Scientist: What surface does this nanobody cover on its target, a MoaD/ThiS family protein from a Planctomycetaceae bacterium?

Target: MQLKIRYETLLKRAAGVARQSIDVAETQDVRDIVGELASQANNKVRSMLVDAAGNMQPSLLIFVNDCQVNASDSCPLSDGDEITLMSPISGG

Starting nanobody: EVQLVESGGGLVQAGGSLRLSCAASGSLSSDDILGWYRQAPGKQRVVVASILGDDYDFYSNSVKGRFTISRDNAKNTVYLQMNSLKPEDTAVYYCWLYLAPGTDYWGQGTQVTVSS

Predicted starting complex, target first:
Amino acid sequence: MQLKIRYETLLKRAAGVARQSIDVAETQDVRDIVGELASQANNKVRSMLVDAAGNMQPSLLIFVNDCQVNASDSCPLSDGDEITLMSPISGG
Amino acid sequence: EVQLVESGGGLVQAGGSLRLSCAASGSLSSDDILGWYRQAPGKQRVVVASILGDDYDFYSNSVKGRFTISRDNAKNTVYLQMNSLKPEDTAVYYCWLYLAPGTDYWGQGTQVTVSS
């Protein structure tokens, strides 16, 4: 399935792009997608998506077609879904 | 604890405009995310717009170009200017404040009804 990724807030600046597409297996969920994006990202984007152990950052906000989802929830994905990722400012 | 109080909702004809306000009690940081969600009858609550600081605003695709989020830090208030309203914008609109993982606050909601 093909998914649309939208980076917002500080993630958009760190990624250098606002949007990308990714092709993934139909059985992958939101957590799998974030892990795949982190594995191919530059160091700054990776650190906003996952911690040093590879777990999803608790501050990461995730929306599927504008519906907020939790990292712990099983969220089935469909071809053409848009995943929006937002990272709040990590320095206060 | 932060309390959020929405105002500015009401009944408006399609093509009209409304301005929602959300006043926050307590101390807010410029690093906090403030925003608006909406929930139409029988639907899930969805994000409409959010703002981080003064520079990083976000809009859902359904409202981009029609709605504008802004904040006034001196008044601890966030606004949603809604222009070119459509019947599908009818929903309860909720103010939202995100401070940290597991620490967010919601207002009680304000009804917006757009008649055709």
């Amino acid at each position: 399935m093909q998914l649309k990724i939208r980076y917002e807030t500080l993630l958009k600046r760190a990624a250098g792009v606002a949007r990308q597409s990714i092709d993934v297996a139909e059985t992958q969920d939101v957590r799998d997608i974030v892990g795949e994006l982190a594995s191919q990202a530059n160091n700054k984007v990776r650190s906003m998506l996952v911690d040093a152990a590879g777990n999803m950052q608790p501050s990461l906000l995730i929306f599927v077609n504008d519906c907020q989802v939790n990292a712990s929830d099983s969220c089935p994905l469909s071809d053409g879904d848009e995943i929006t990722l937002m990272s709040p400012i990590s320095g206060g | 604890e932060v309390q959020l109080v929405e105002s500015g909702g009401g009944l408006v004809q399609a093509g009209g405009s409304l301005r929602l306000s959300c006043a926050a009690s307590g101390s807010l940081s410029s690093d906090d995310i403030l925003g608006w969600y909406r929930q139409a009858p029988g639907k899930q609550r969805v994000v409409v717009a959010s703002i981080l600081g003064d520079d990083y605003d976000f809009y859902s695709n359904s409202v981009k170009g029609r709605f504008t989020i802004s904040r006034d830090n001196a008044k601890n208030t966030v606004y949603l200017q809604m222009n070119s309203l459509k019947p599908e914008d009818t929903a309860v609109y909720y103010c939202w404040l995100y401070l940290a993982p597991g620490t967010d606050y919601w207002g009680q909601g304000t009804q917006v009804t757009v008649s055709s």

Colleague: It covers a largely hydrophobic patch including the target's Leu61, Phe63, Met86 and Pro88, bordered by polar residues such as Arg6, Asp66 and Gln68. Numbering runs sequentially along each chain, without an antibody scheme. All structures and binding effects here are computed, not measured.

Scientist: With the starting nanobody as our reference, what does S50N+L52M+Y56F+Y98L do?

Colleague: It ranks worse. Binder Leu52 and Tyr56 originally rest against target Thr9, and Tyr98 against Leu61 and Pro88. The variant has no reliable placement, and no single mutation can be blamed.

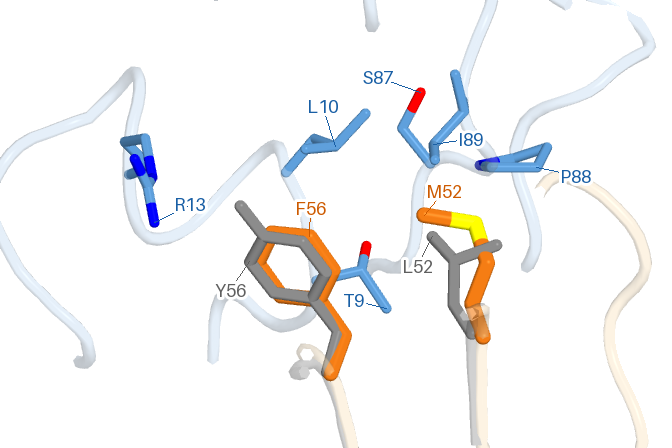
L52M+Y56F overlaid on the reference pose near target Thr9, Leu10 and Pro88, with old side chains gray, new ones orange and target residues blue. Dashes in these pictures mark polar contacts in a single prediction; the text counts only contacts that most of the models share.

Scientist: What about P101T, in CDR3?

Colleague: Predicted binding is stronger, making this the reference. Threonine gives up proline's contacts with target Pro58 and Ser59, but binder Tyr37 gains Phe63, Trp96 gains Leu61, and Tyr98 hydrogen-bonds to Ser59's backbone. Removing the rigid proline may let the loop settle better.

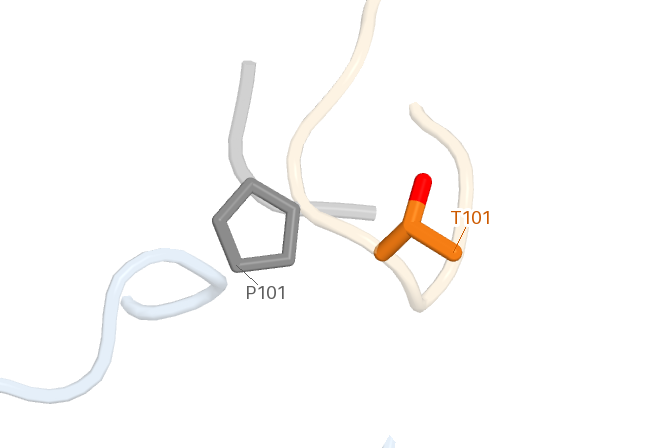
P101T, with the old binder overlaid on the new pose.

Scientist: And S50M, in CDR2?

Colleague: The predicted effect is negative. Serine only grazes target Met86, while methionine lies against both Met86 and Phe63. However, binder Leu52 and Tyr56 lose Leu10, and Tyr59 loses its hydrogen bond to Arg6, suggesting that the bulk displaces CDR2.

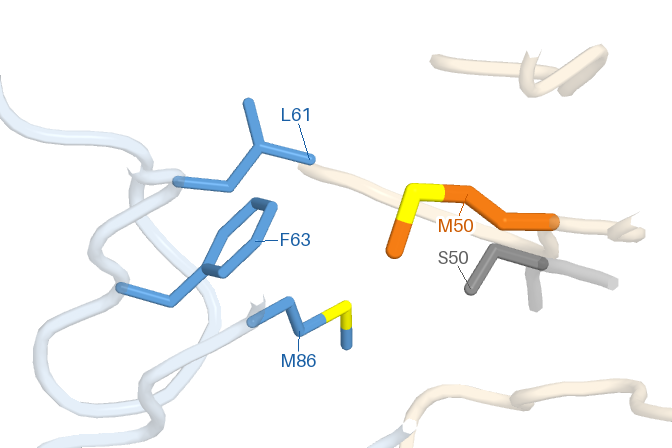
S50M beside target Leu61, Phe63 and Met86.

Scientist: How does D104Q fare?

Colleague: It ranks better and becomes the reference. The CDR3 aspartate has no lasting contact, whereas glutamine hydrogen-bonds to target Gln68. Its longer, neutral side chain plausibly reaches a partner that aspartate cannot.

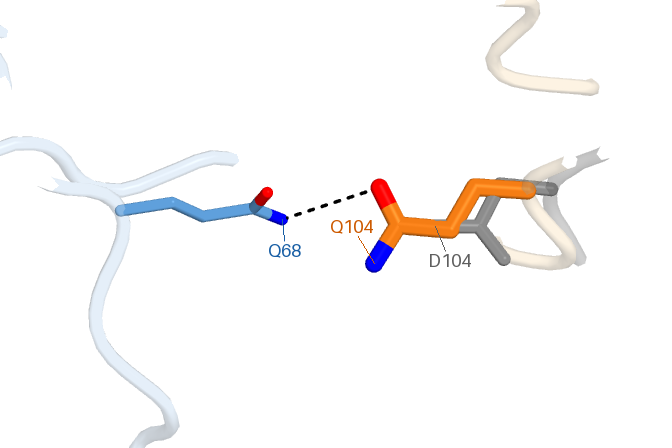
D104Q beside target Gln68.

Scientist: What happens with I33V, in CDR1?

Colleague: It is expected to be a weaker binder. Both side chains touch target Pro88, but binder Tyr37 loses Phe63 and Ala100 loses Ile89. Isoleucine's extra carbon may support the surrounding fit.

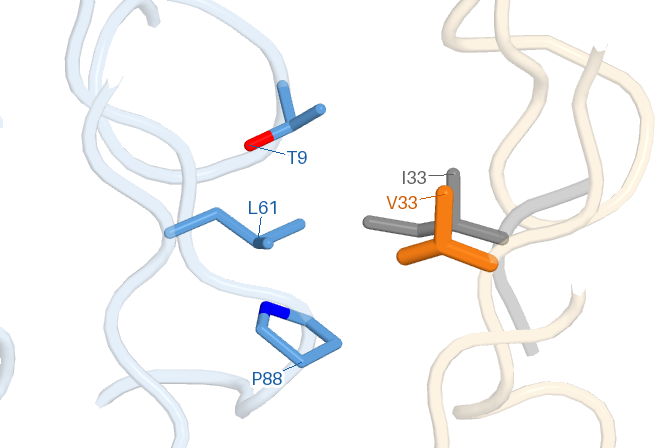
I33V near target Thr9, Leu61 and Pro88.

Scientist: And T101S?

Colleague: It is predicted to be harmless, with no clear gain, so threonine stays. Serine merely brushes target Pro58 and threonine makes no persistent contact, so either small polar residue seems adequate.

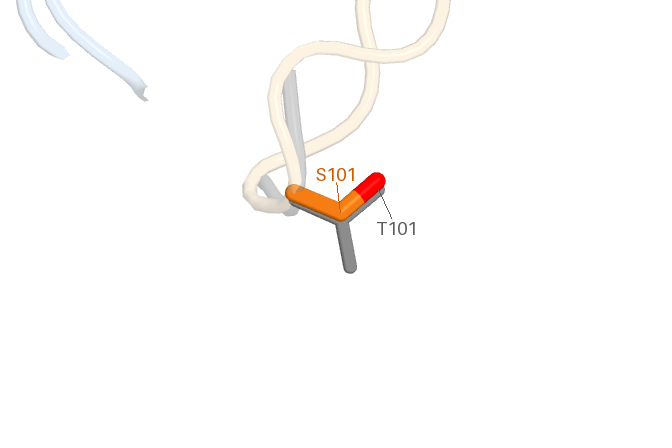
T101S, with no target residue close enough to draw.

Scientist: What about Y56G+F58L+Y98G+G102V?

Colleague: That ranks far worse, and the variant cannot be placed with confidence. It removes three binder rings: Tyr56 from target Thr9 and Leu10, Phe58 from Arg6, Glu8, Thr84 and Met86, and Tyr98 from Ser59, Leu61 and Pro88. The lost packing probably matters, though the four effects cannot be separated.

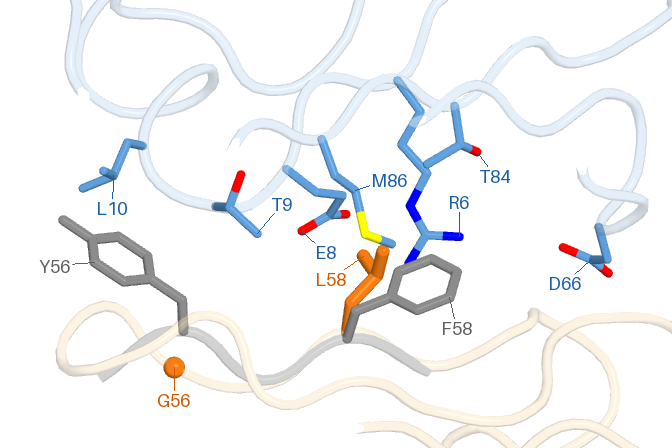
F58L+Y56G overlaid on the reference pose near target Arg6, Glu8, Thr9, Leu10 and Met86.

Scientist: What does Y59G do?

Colleague: Predicted binding is much weaker. The backbone hydrogen bond from binder Tyr59 to target Arg6 disappears, and neighboring Tyr56 and Phe58 lose contacts, despite a new salt bridge from binder Asp55 to Arg13. Glycine retains the backbone atoms, so the tyrosine probably helps by holding CDR2 in shape.

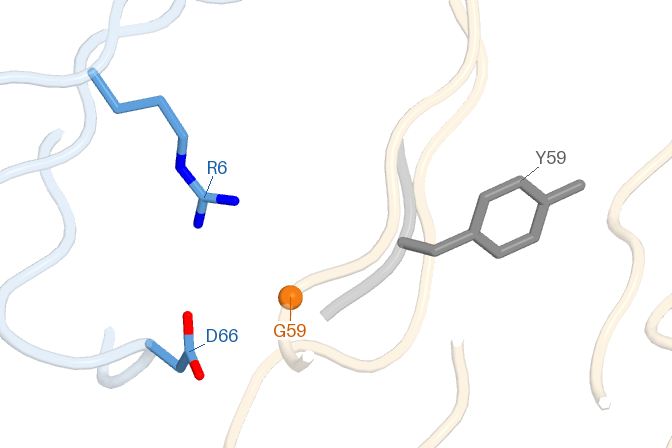
Y59G near target Arg6 and Asp66, with the old binder overlaid on the new pose.

Scientist: And Y98I, in CDR3?

Colleague: The predicted effect is strongly negative. Tyrosine spans target Ser59, Leu61 and Pro88, while isoleucine reaches only Leu61. Binder Gln104 also loses its bond to Gln68. Hydrophobicity alone appears insufficient without the ring's breadth.

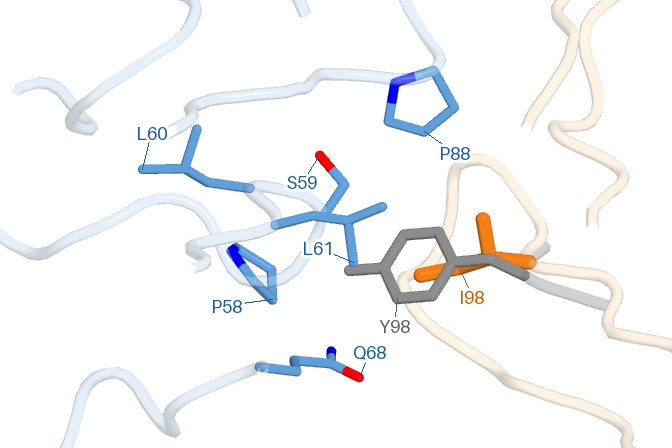
Y98I near target Ser59, Leu61, Gln68 and Pro88.

Scientist: How about I33Y?

Colleague: It ranks worse. Beyond isoleucine's contact with target Pro88, tyrosine reaches Leu61 and Met86 and hydrogen-bonds to Thr9 and Ser87's backbone. Binder Leu52 loses Thr9, which may reflect crowding, but the contacts do not readily explain the decline.

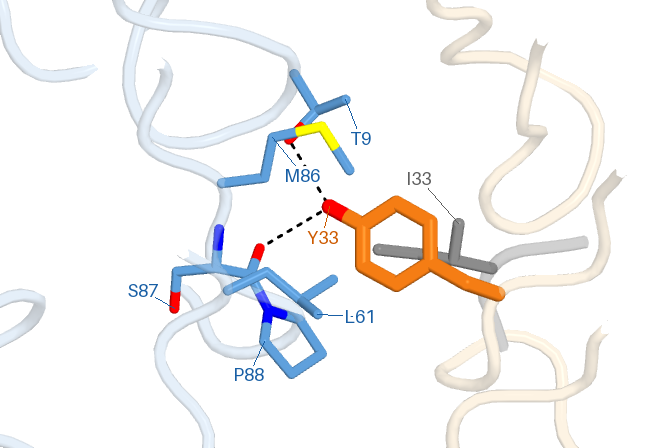
I33Y among target Thr9, Leu61, Met86, Ser87 and Pro88.

Scientist: What comes of D32S+G53S+Y98F+T101S?

Colleague: This variant is expected to be a stronger binder and becomes the reference. Binder Phe98 still covers target Ser59, Leu61 and Pro88, so tyrosine's hydrogen bond seems dispensable. Ser32 skims Pro88, Ser53 stays out of contact, and binder Asp31 gains Ile89. T101S alone changes little, and none of the others can be credited individually.

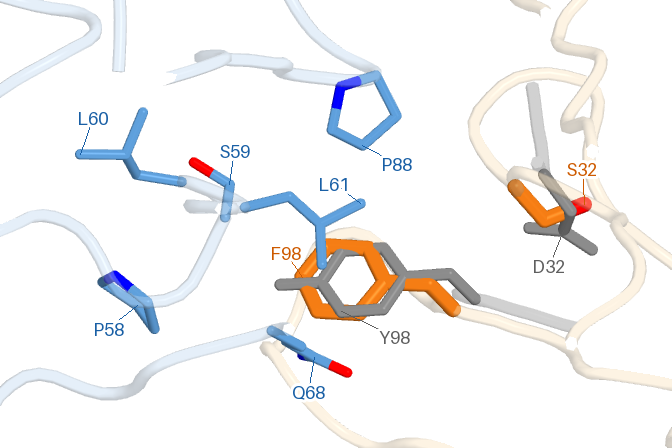
Y98F+D32S near target Ser59, Leu61 and Pro88.

Scientist: And L52I, in CDR2?

Colleague: It is predicted to be harmful. Leucine touches target Thr9, Leu10 and Pro88, whereas isoleucine misses Thr9. New hydrogen bonds elsewhere do not compensate, so branching nearer the backbone probably fits less well.

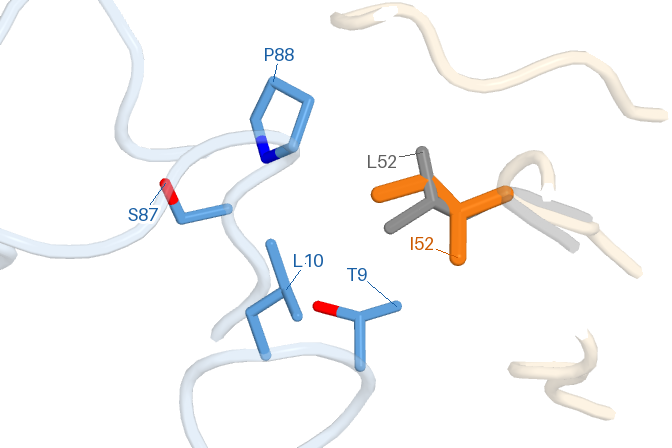
L52I near target Thr9, Leu10 and Pro88.

Scientist: What about G102L, in CDR3?

Colleague: It ranks much worse. Glycine hardly meets target Pro58, while leucine presses against Pro58 and Ser59. Meanwhile binder Phe98 loses Ser59, Gln104 loses Gln68 and Asp31 loses Ile89. The loop may need glycine's small size or flexibility.

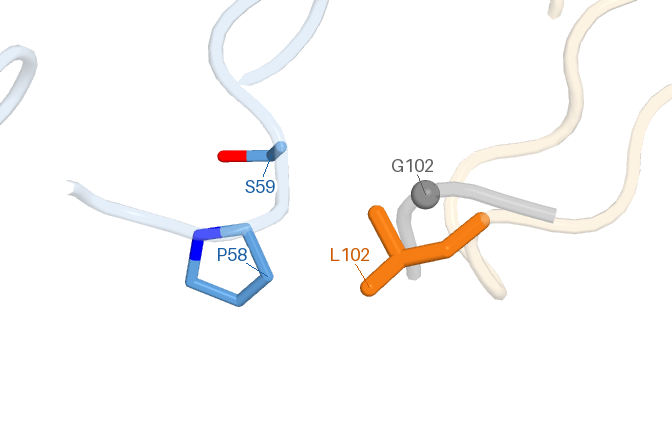
G102L beside target Pro58 and Ser59.

Scientist: Does L28I change anything?

Colleague: Predicted binding is essentially unchanged, and leucine stays. Neither side chain keeps contact with the target at this CDR1 position.

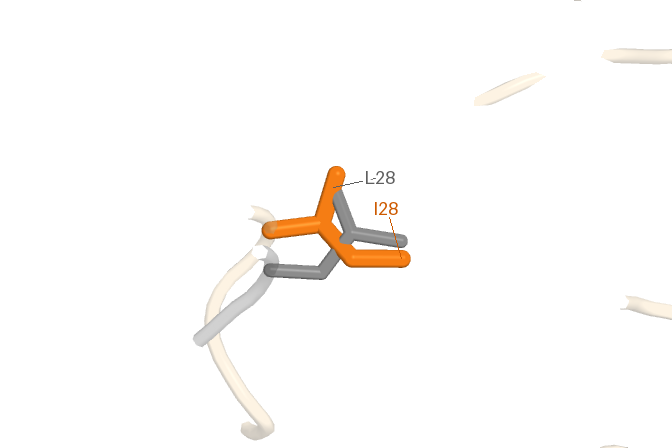
L28I, with no target residue close enough to draw.

Scientist: And F98N?

Colleague: It is expected to be a far weaker binder. Asparagine retains target Leu61 but loses Ser59 and Pro88, just as isoleucine does. That again suggests a broad ring suits this site.

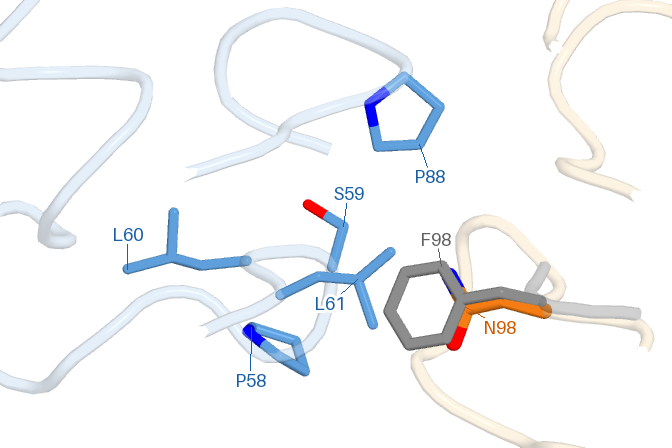
F98N near target Ser59, Leu61 and Pro88.

Scientist: How does Q104R do?

Colleague: The predicted effect is large and negative. Arginine trades the hydrogen bond with target Gln68 for one with Asn70. With aspartate also ranking below glutamine, this position seems to favor a neutral side chain of matching reach.

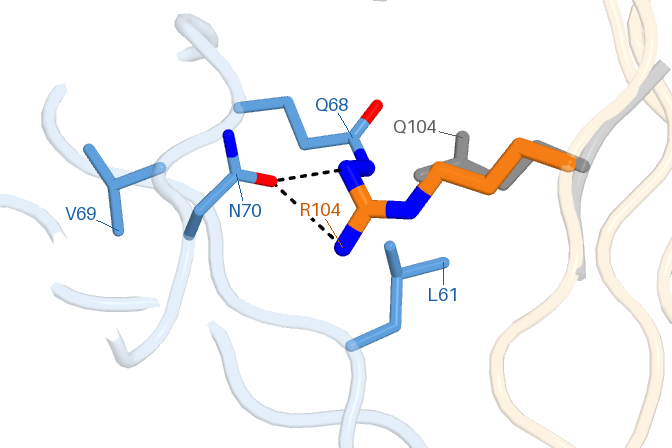
Q104R near target Gln68 and Asn70.

Scientist: What about L52G?

Colleague: Predicted binding is weaker. Glycine gives up leucine's contacts with target Thr9, Leu10 and Pro88, presumably leaving a gap. A new backbone hydrogen bond between binder Ala100 and Ser59 does not make up for it.

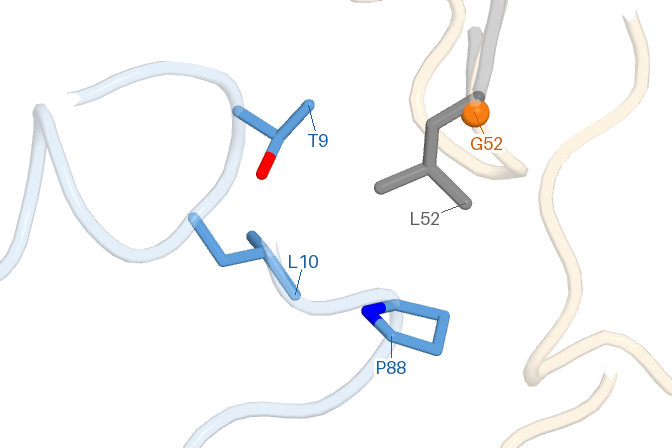
L52G near target Thr9, Leu10 and Pro88.

Scientist: And L52M+Y56K+D57Y+F58Y?

Colleague: It ranks far worse, and the nanobody docks differently. Binder residues 52 and 56 leave target Thr9 and Leu10, with Lys56 ending up near the similarly charged Arg6. Tyr57 grazes Asp66, and Tyr58 moves to Phe63, Asp66 and Cys67. CDR2's fit appears disrupted, but no mutation is isolated.

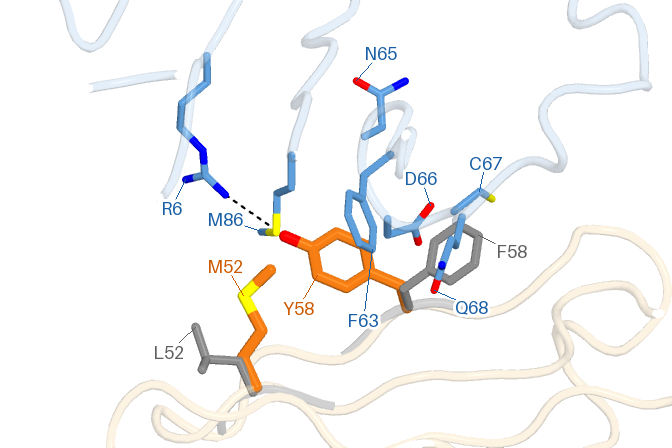
F58Y+L52M near target Phe63, Asp66, Cys67 and Met86, with the old binder overlaid on the new pose.

Scientist: Which design comes out best overall?

Colleague: The one carrying D32S+G53S+Y98F+P101S+D104Q. It ranks far better than the start, with a confidently predicted interface.

Final nanobody: EVQLVESGGGLVQAGGSLRLSCAASGSLSSDSILGWYRQAPGKQRVVVASILSDDYDFYSNSVKGRFTISRDNAKNTVYLQMNSLKPEDTAVYYCWLFLASGTQYWGQGTQVTVSS

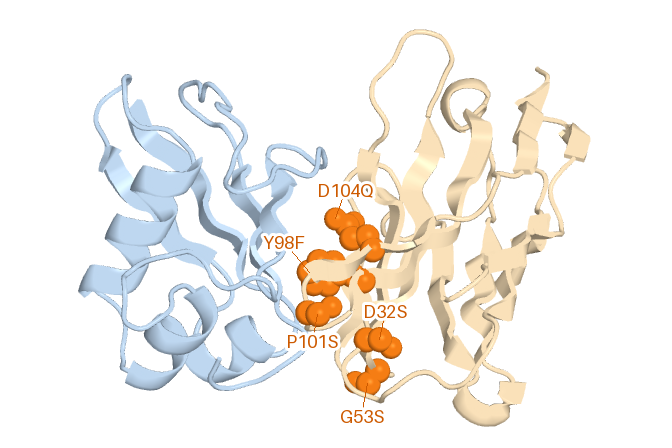
The final complex, with the target pale blue, the binder pale orange and side chains that differ from the start as orange spheres.

Scientist: So what does this target want from a binder?

Colleague: The predictions favor an aromatic ring at binder position 98, across target Ser59, Leu61 and Pro88. Around Pro88 they prefer isoleucine at 33 and leucine at 52. Elsewhere in CDR3 they favor serine or threonine at 101, glycine at 102, and glutamine at 104 to pair with target Gln68.

Binder Tyr56 and Phe58 cover the Thr9 and Arg6 side, apparently supported by Tyr59, though those two rings are never changed alone. Framework Tyr37 and Val47 hold target Phe63, Asp66 and Gln68, with no alternatives tested.

The predictions argue against removing the rings at 59 or 98, placing proline at 101 or a charge at 104, and adding bulk at 33, 50 or 102, where extra local contacts come with losses elsewhere.